# Side-chain swaps in a minibinder for a tail assembly chaperone

The target is a tail assembly chaperone, or possibly one domain of it. Its site is a largely helical surface, with greasy side chains bordered by an acidic loop.

Target sequence: MAIAINLDDLRKKHPVAKTEFVLDGITFKVPAKLPMFVALKMGDEDALQDGLREWLGADQYELFSASDISTDEFQALFEALYGAGAGESVPSVS

Starting binder, 84 residues in three helices: SLSIRERVEILQERHRRVSARVDRLDSGSVVVRILKRLLRKRRRTLDELLEKYPEDEEDEDEEANKALFMVRFTLFLIVVIINN

Co-folded model of the target and the binder:
Amino acid sequence: MAIAINLDDLRKKHPVAKTEFVLDGITFKVPAKLPMFVALKMGDEDALQDGLREWLGADQYELFSASDISTDEFQALFEALYGAGAGESVPSVS
Amino acid sequence: SLSIRERVEILQERHRRVSARVDRLDSGSVVVRILKRLLRKRRRTLDELLEKYPEDEEDEDEEANKALFMVRFTLFLIVVIINN
């Protein structure tokens, strides 16, 4: 049976665009579009930590988890990165 | 500042609008079925908050604030998924 599509090959030809944000003076790099299953995990309080780790990767997750980011700041960050009108400005979280 | 009840009412209306958008999508899709399950879970969360806070109260309850955040964030994430 032939494989209809090989996503690994497609990803090599069309690299995922990246975006960034600054928290506590540290620059974090994340996908410009939120991966679907990352989003689904982040919407579940039981899977939020796993979703964050997948979103950031292990190294960035360690730095991010050490911050005292509030829930309001976290919501504002995601709205700036992925909400309507995203990509028109670079978000900054203070 | 808004009371817990007022915040629940705002999120109930937002939930209604997001649910209507998801209902118009292909129900055979696995993603759509997952979104509908998540929407049902968050509707229960809002209903439970109304039961626990039947009168307007100060918004000092950390448990209620966490639940309200999760509903608001979940509805936002569903819109992000639909718009992709």

All structures and outcomes here are computed, not measured. Every swap is made in the binder, and each mutant is compared with the working design, the best so far. Swaps carry forward only when the mutant beats it.

## 1. Phe69→His and Met70→Arg

In binder helix 3, Phe69 rests against target Thr71 and Phe74, while Met70 lies along target Gly43, Asp44 and Glu45. Is this mutant predicted to lose affinity?

Yes, predicted affinity drops. The model cannot place the binder reliably, so the new contacts are unknown. Arginine might seem suited to the acidic loop, but both swaps trade nonpolar surface for groups that are costlier to bury.

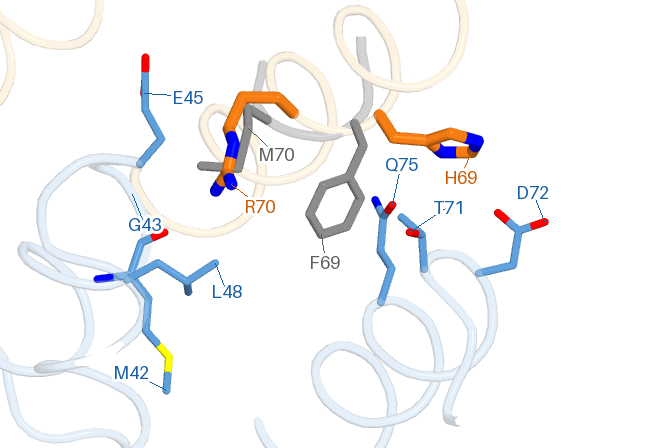
Phe69→His and Met70→Arg near target Gly43, Glu45 and Thr71, with old side chains gray, new ones orange and target residues blue. Dashes in these pictures mark polar contacts in a single prediction; the text goes by what most predictions agree on, which may be fewer bonds.

## 2. Arg72→His and Phe76→His

Also in helix 3, Arg72 touches target Gln75, and Phe76 nestles among target Phe78, Glu79, Tyr82 and Gly83. Would these swaps be a gain or a loss for predicted binding?

A large loss. No dependable binding arrangement emerges. Histidine is shorter than arginine and more polar than phenylalanine, so either contact could suffer.

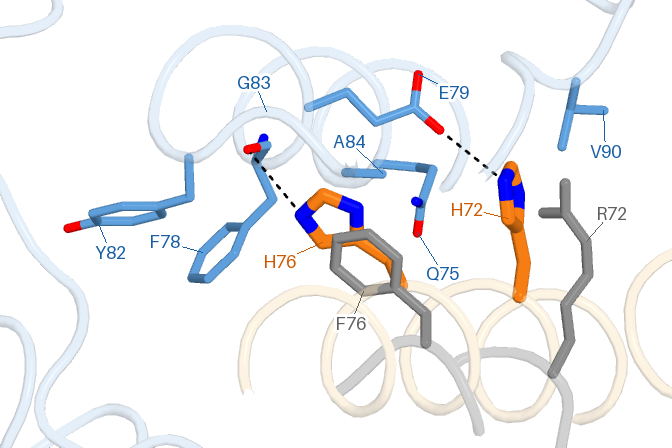
Arg72→His and Phe76→His beside target Gln75, Phe78, Glu79 and Tyr82.

## 3. Phe76→Met and Leu77→Ala

Phe76 meets the target patch around Phe78 and Tyr82, and its neighbor Leu77 touches target Ala39 and Met42. How is binding expected to compare with the working design?

It is likely much impaired, and the binder's position becomes uncertain. Both replacements are nonpolar, which suggests that greasiness is not enough: methionine lacks the flat ring, and alanine lacks leucine's reach.

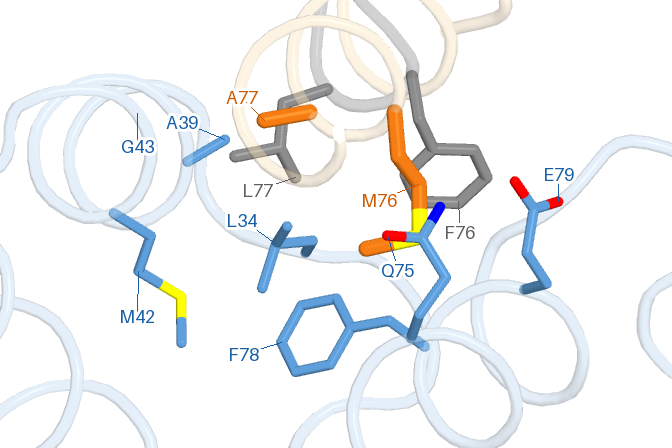
Phe76→Met and Leu77→Ala near target Ala39, Met42, Phe78 and Glu79.

## 4. Phe69→His and Met70→Trp

Phe69 contacts target Thr71 and Phe74, and Met70 borders target Gly43 through Glu45. Do these swaps weaken the modelled interaction?

Yes, the modelled interaction weakens, with no trustworthy geometry to inspect. His69 has now lost ground with both a charged and an aromatic neighbor. It may be the shared cause, or binder position 70 may accept neither replacement.

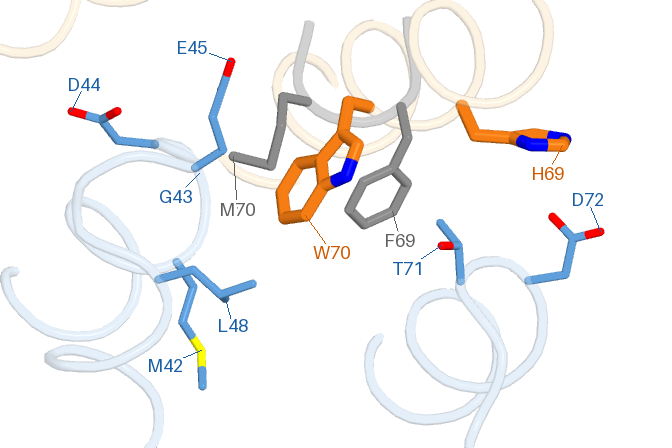
Phe69→His and Met70→Trp near target Asp44, Glu45 and Thr71.

## 5. Phe73→Ser

Midway along helix 3, Phe73 sits against target Met42, Phe74 and Phe78. Is the serine mutant predicted to lose affinity?

Yes, predicted affinity is lost. Ser73 hydrogen-bonds to target Gln75 but gives up the ring's contacts. Binder Ile34 also leaves target Leu40, and binder Val80 leaves target Tyr82. The hydrogen bond apparently cannot replace a well-fitted hydrophobic anchor.

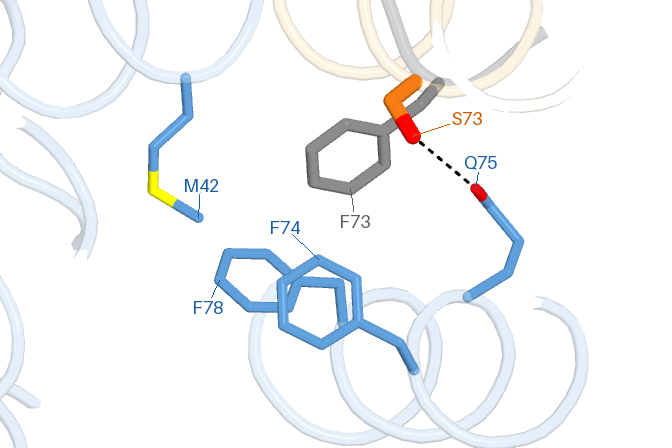
Phe73→Ser with target Met42, Phe74, Gln75 and Phe78.

## 6. Glu48→Arg and Phe69→Asp

Glu48, in helix 2, has no lasting contact with the target, whereas Phe69 leans on target Thr71 and Phe74. Would this pair help or hurt predicted binding?

It hurts, and the model settles on no clear complex. Asp69 is the likelier cause, since it puts a negative charge where a ring meets an already acidic target, though the charge reversal at binder position 48 may contribute.

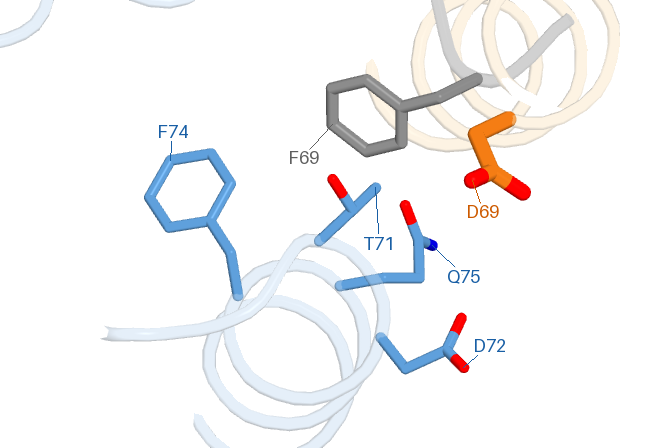
Phe69→Asp beside target Thr71, Asp72 and Phe74.

## 7. Phe69→Tyr and Phe76→Ala

Phe69 touches target Thr71 and Phe74, and Phe76, two turns on, touches target Phe78, Glu79, Tyr82 and Gly83. What binding outcome is expected?

Binding is likely impaired, and the new contacts cannot be read reliably. Tyrosine keeps its ring while alanine removes one, so a gap at binder position 76 is the simplest inference. Tyrosine's own effect remains unknown.

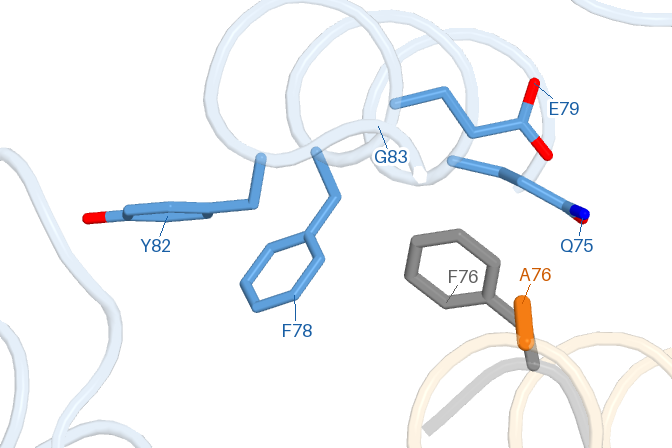
Phe76→Ala facing target Phe78, Glu79, Tyr82 and Gly83.

## 8. Lys41→Tyr and Arg72→Val

Lys41, in helix 2, forms salt bridges with target Asp44 and Glu45, and Arg72 lies against target Gln75. Is the interaction predicted to weaken?

Yes, it is predicted to weaken. The docking is too uncertain to interpret, but each swap removes a positive charge facing an acidic target, and tyrosine cannot form lysine's salt bridges.

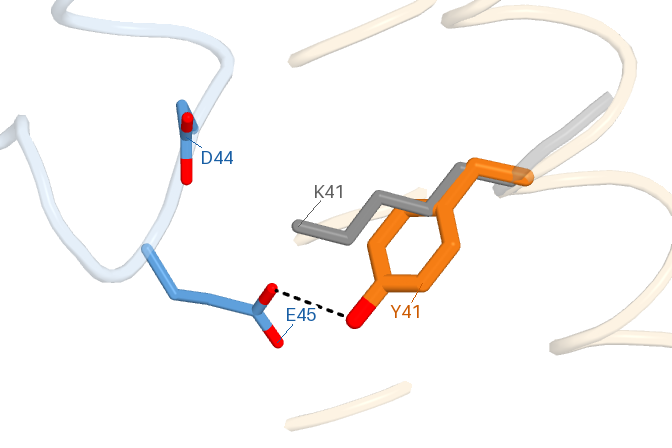
Lys41→Tyr beside target Asp44 and Glu45.

## 9. Phe69→Ser and Ile81→Tyr

Phe69 meets target Thr71 and Phe74. Near the end of helix 3, Ile81 touches target Ala39 and Leu40. Is this mutant expected to lose affinity?

Yes, expected affinity falls sharply, and no convincing complex forms in the model. Serine may leave a hollow at one end of the interface while tyrosine crowds the other.

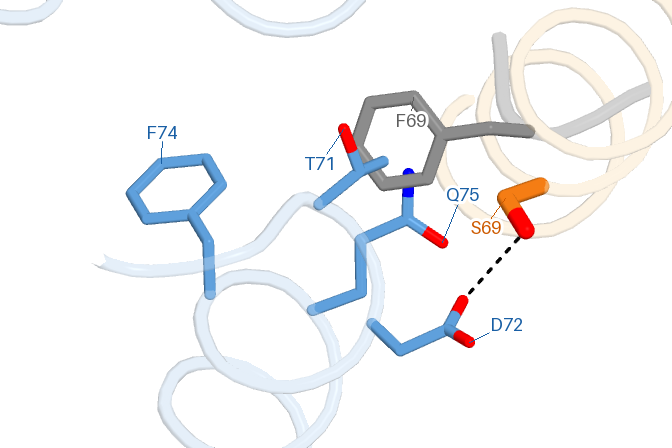
Phe69→Ser near target Thr71, Phe74 and Gln75.

## 10. Ile34→Glu and Asn84→Gln

Ile34, in helix 2, contacts target Leu40. Asn84, the binder's terminal residue, only grazes target Leu34. Would these swaps be a gain or a loss for predicted binding?

A large gain, and this mutant becomes the working design. Glu34 still touches target Leu40, while Gln84 lies against target Lys33 and hydrogen-bonds to the backbone of target Leu34. Binder Arg37 gains a salt bridge to target Asp44, and binder Ile81 reaches target Met36. Glutamine's extra carbon plausibly brings its amide within range, and Glu34 may help orient Arg37. Neither swap is tested alone.

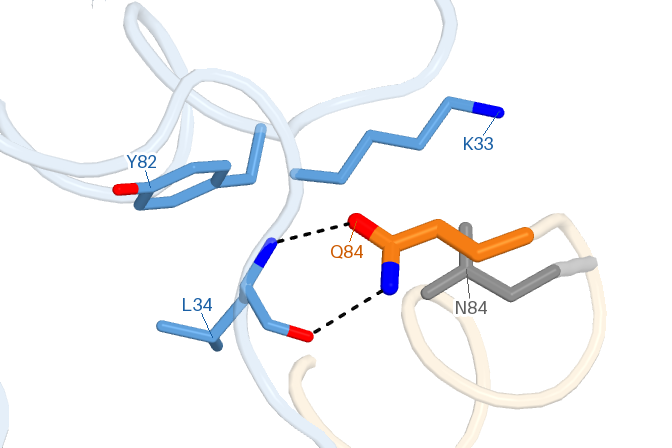
Asn84→Gln with target Lys33, Leu34 and Tyr82.

## 11. Ser27→Pro and Leu77→Asn

Ser27 lies in a binder loop with no regular target contact. In the working design, Leu77 rests on target Met42. How should predicted binding compare?

It is likely impaired. Pro27 stays clear of the target, and Asn77 touches target Ala39 instead of Met42. A polar amide probably suits this greasy spot poorly, though proline could also alter the loop.

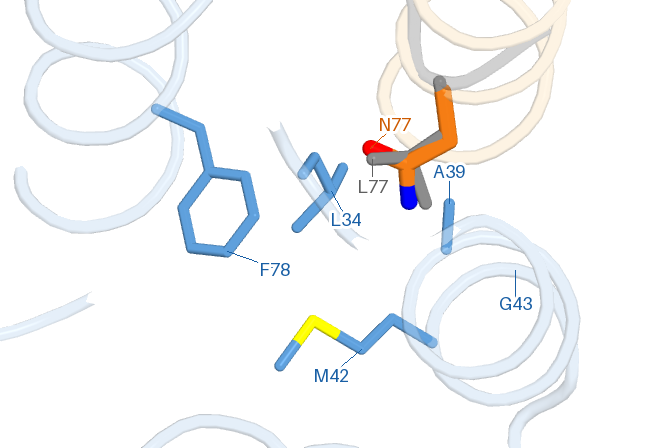
Leu77→Asn near target Ala39, Met42 and Phe78.

## 12. Leu77→Asn

Here Leu77, the helix 3 contact with target Met42, changes alone. Does that weaken the modelled interaction?

Yes, the modelled interaction loosens. Asn77 again shifts to target Ala39, and binder Ile81 loses target Met36. This swap is enough to cause a loss without the proline. With the earlier alanine mutant, it suggests that the position needs nonpolar bulk.

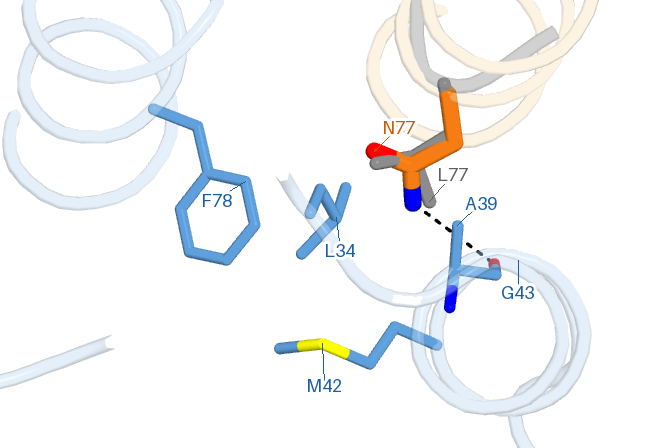
Leu77→Asn among target Leu34, Ala39 and Met42.

## 13. Val18→Ile and Leu77→Asn

Val18, in helix 1, makes no consistent target contact, while Leu77 touches target Met42. Is this mutant predicted to lose affinity?

Yes, predicted affinity declines. Ile18 does not engage the target, and Asn77 once more meets target Ala39. The asparagine can account for the loss, so little is learned about isoleucine.

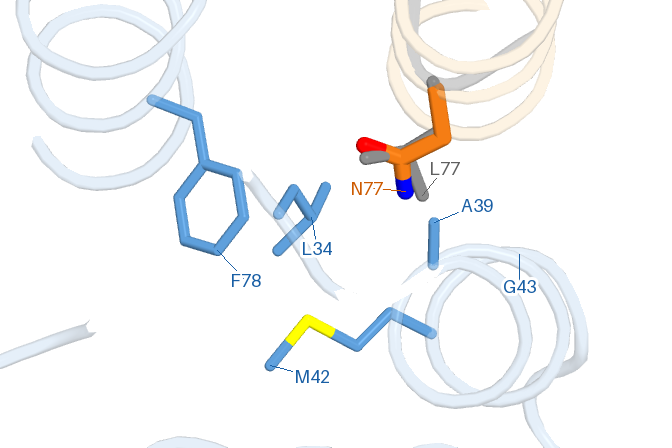
Leu77→Asn beside target Ala39, Met42 and Gly43.

## 14. Leu35→Met

Leu35, in helix 2, just brushes target Leu40. Would methionine be a gain or a loss for predicted binding?

A gain, and Met35 joins the working design. It too only skims target Leu40, so its own contacts do not explain the result. Binder Leu77 regains target Ala39, hinting that the flexible methionine lets the helices settle differently.

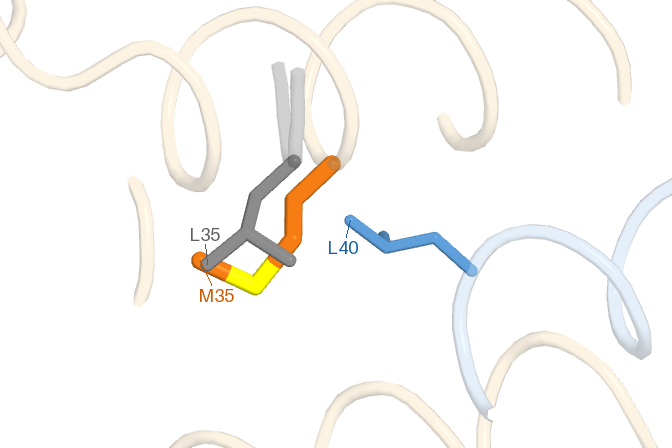
Leu35→Met near target Leu40.

## 15. Phe69→Thr and Leu77→Asn

Phe69 now rests on target Thr71, and Leu77 on target Ala39 and Met42. What is the expected outcome for binding?

It is likely much impaired. Thr69 makes only glancing contact with target Thr71, Asp72 and Gln75, and binder Phe73 picks up target Gln75. Asn77 touches target Ala39 and hydrogen-bonds to its backbone, but loses target Met42. As with Ser73, a new hydrogen bond seems poor compensation for lost packing.

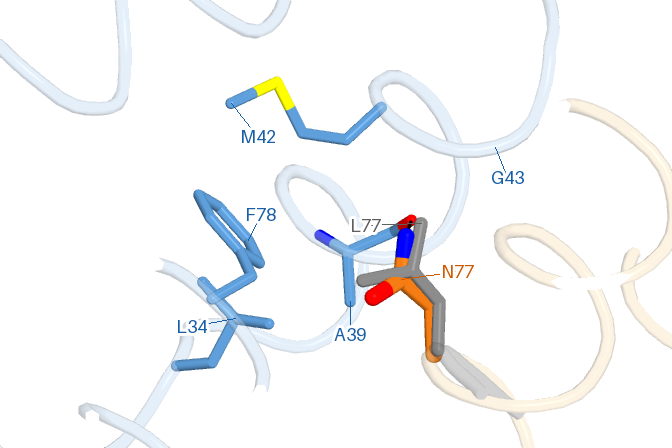
Leu77→Asn with target Ala39, Met42 and Phe78.

## 16. Phe76→Ile

Phe76 spans target Phe78, Glu79, Tyr82 and Gly83. Is this swap predicted to weaken the interaction?

Yes, the predicted weakening is large. Ile76 reaches only target Gln75 and Glu79, and binder Phe69 also comes against target Gln75. Binder Lys41 loses a salt bridge to target Asp46, and binder Met70 leaves target Asp44. The patch apparently needs a broad, nonpolar ring, which also fits the losses in mutants carrying histidine, methionine or alanine here.

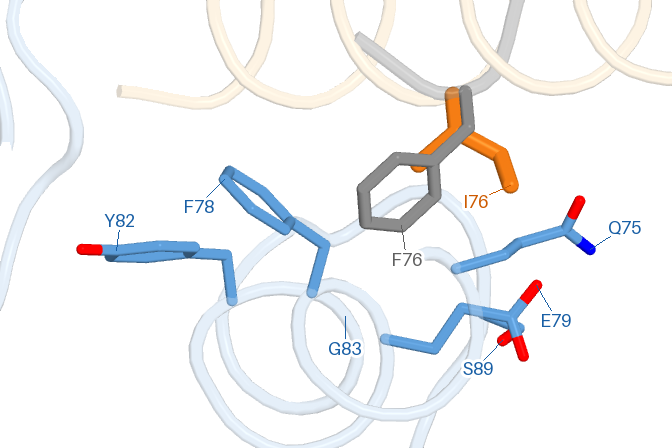
Phe76→Ile facing target Gln75, Phe78, Glu79 and Tyr82.

## 17. Arg17→Met and Phe73→Tyr

Arg17, in helix 1, has no persistent target partner. Phe73 sits among target Met42, Phe74 and Phe78. Is this mutant expected to lose affinity?

Yes, expected affinity drops steeply. Met17 finds no partner either. Tyr73 keeps target Phe74 and meets target Gly43, but abandons target Met42 and Phe78. Binder Met70 loses target Gly43 and Asp44, while binder Phe69 gains target Gln75. The hydroxyl may push the ring out of its greasy seat, although removing Arg17's charge could also matter.

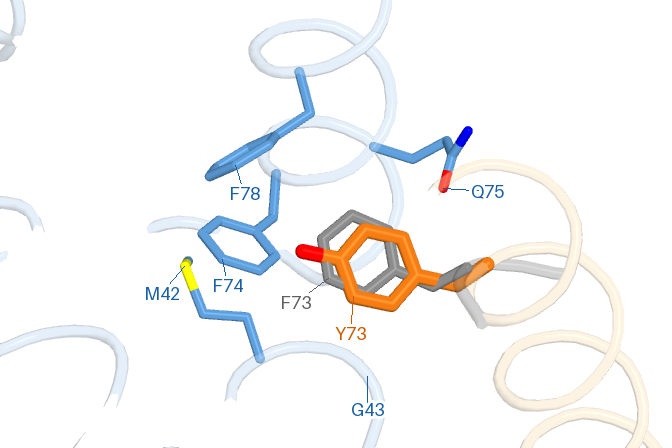
Phe73→Tyr with target Met42, Gly43, Phe74 and Phe78.

## 18. Leu38→Gly and Phe69→Leu

Leu38, in helix 2, lies against target Leu40 and Asp44, and Phe69 against target Thr71. Would predicted binding gain or lose?

It loses heavily. Gly38 drops out of contact. Leu69 touches target Thr71 and Asp72 and makes a backbone hydrogen bond to target Gln75, which binder Phe73 now also touches. Binder Arg37 and Met70 both lose target Asp44, and binder Lys41 loses target Asp46. Glycine removes a side chain and tends to destabilize helices, so it may loosen helix 2 from the acidic loop, but Leu69 could share the blame.

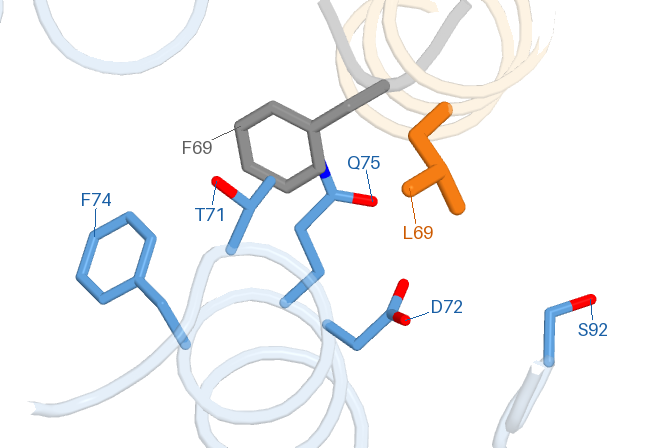
Phe69→Leu near target Thr71, Asp72 and Gln75.

## 19. Arg14→Glu and Val18→Ile

In helix 1, Arg14 makes faint contact with target Glu88, and Val18 has no settled partner. How is binding expected to compare with the working design?

It is likely improved, and both swaps are kept. Glu14 rests against target Pro91 and Ile18 grazes target Val90, while binder Met70 loses target Asp44. Helix 1 may now fit the target's C-terminal tail better. The credit cannot be divided, since Ile18's earlier appearance was alongside Asn77.

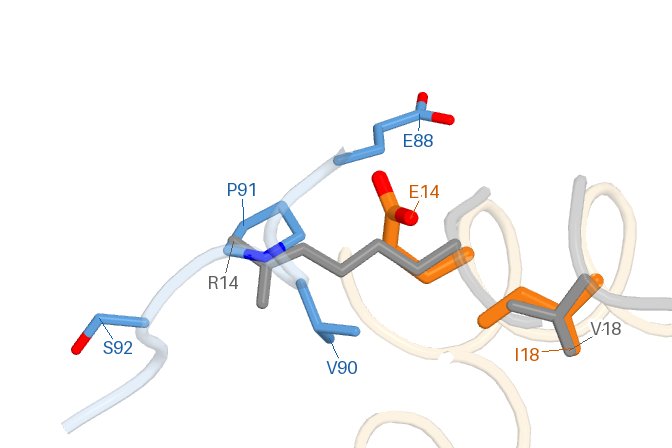
Arg14→Glu and Val18→Ile near target Glu88, Val90 and Pro91.

## The resulting design

The mutant from trial 19 is the best overall. It carries Arg14→Glu, Val18→Ile, Ile34→Glu, Leu35→Met and Asn84→Gln, and is predicted to bind far better than the start, with a confidently modelled interface.

Final sequence: SLSIRERVEILQEEHRRISARVDRLDSGSVVVREMKRLLRKRRRTLDELLEKYPEDEEDEDEEANKALFMVRFTLFLIVVIINQ

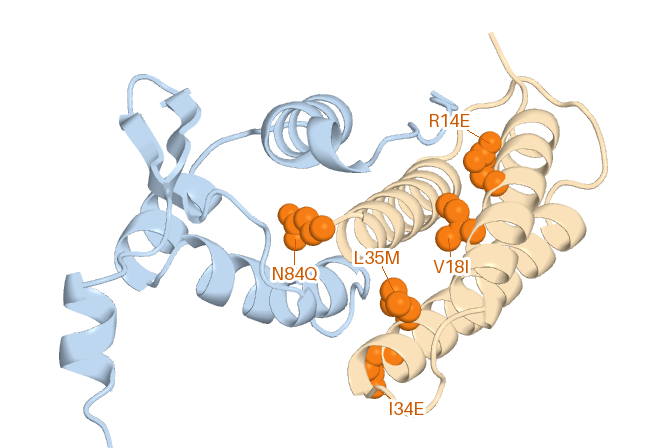
The final complex, with the target pale blue, the binder pale orange and side chains that differ from the start shown as orange spheres.

## What this target wants from a binder

The predictions favor a nonpolar core on binder helix 3: Phe73 against target Met42, Phe74 and Phe78; Phe76 against target Phe78, Glu79 and Gly83; and Leu77 against target Ala39 and Met42. Single swaps support each of these. Binder Phe69, Val80 and Ile81 extend that surface. Every mutant replacing Phe69 fares worse, though each also carries another swap.

Around the core, the modelled interface favors positive side chains opposite acids. Binder Arg37, Lys41 and Arg42 meet the target's Asp44–Asp46 loop, binder Arg72 pairs with target Glu79, and binder Arg17 and Arg21 pair with target Glu88. The predicted gains come at the margins, where binder Gln84 reaches the backbone of target Leu34, Met35 sits near target Leu40, and helix 1 lies along the target's tail.

The predictions argue against shrinking the core side chains or making them polar, even in exchange for a hydrogen bond, and against treating hydrophobic residues as interchangeable. More tentatively, they disfavor glycine at binder position 38 and removing the positive charges that face the target's acids.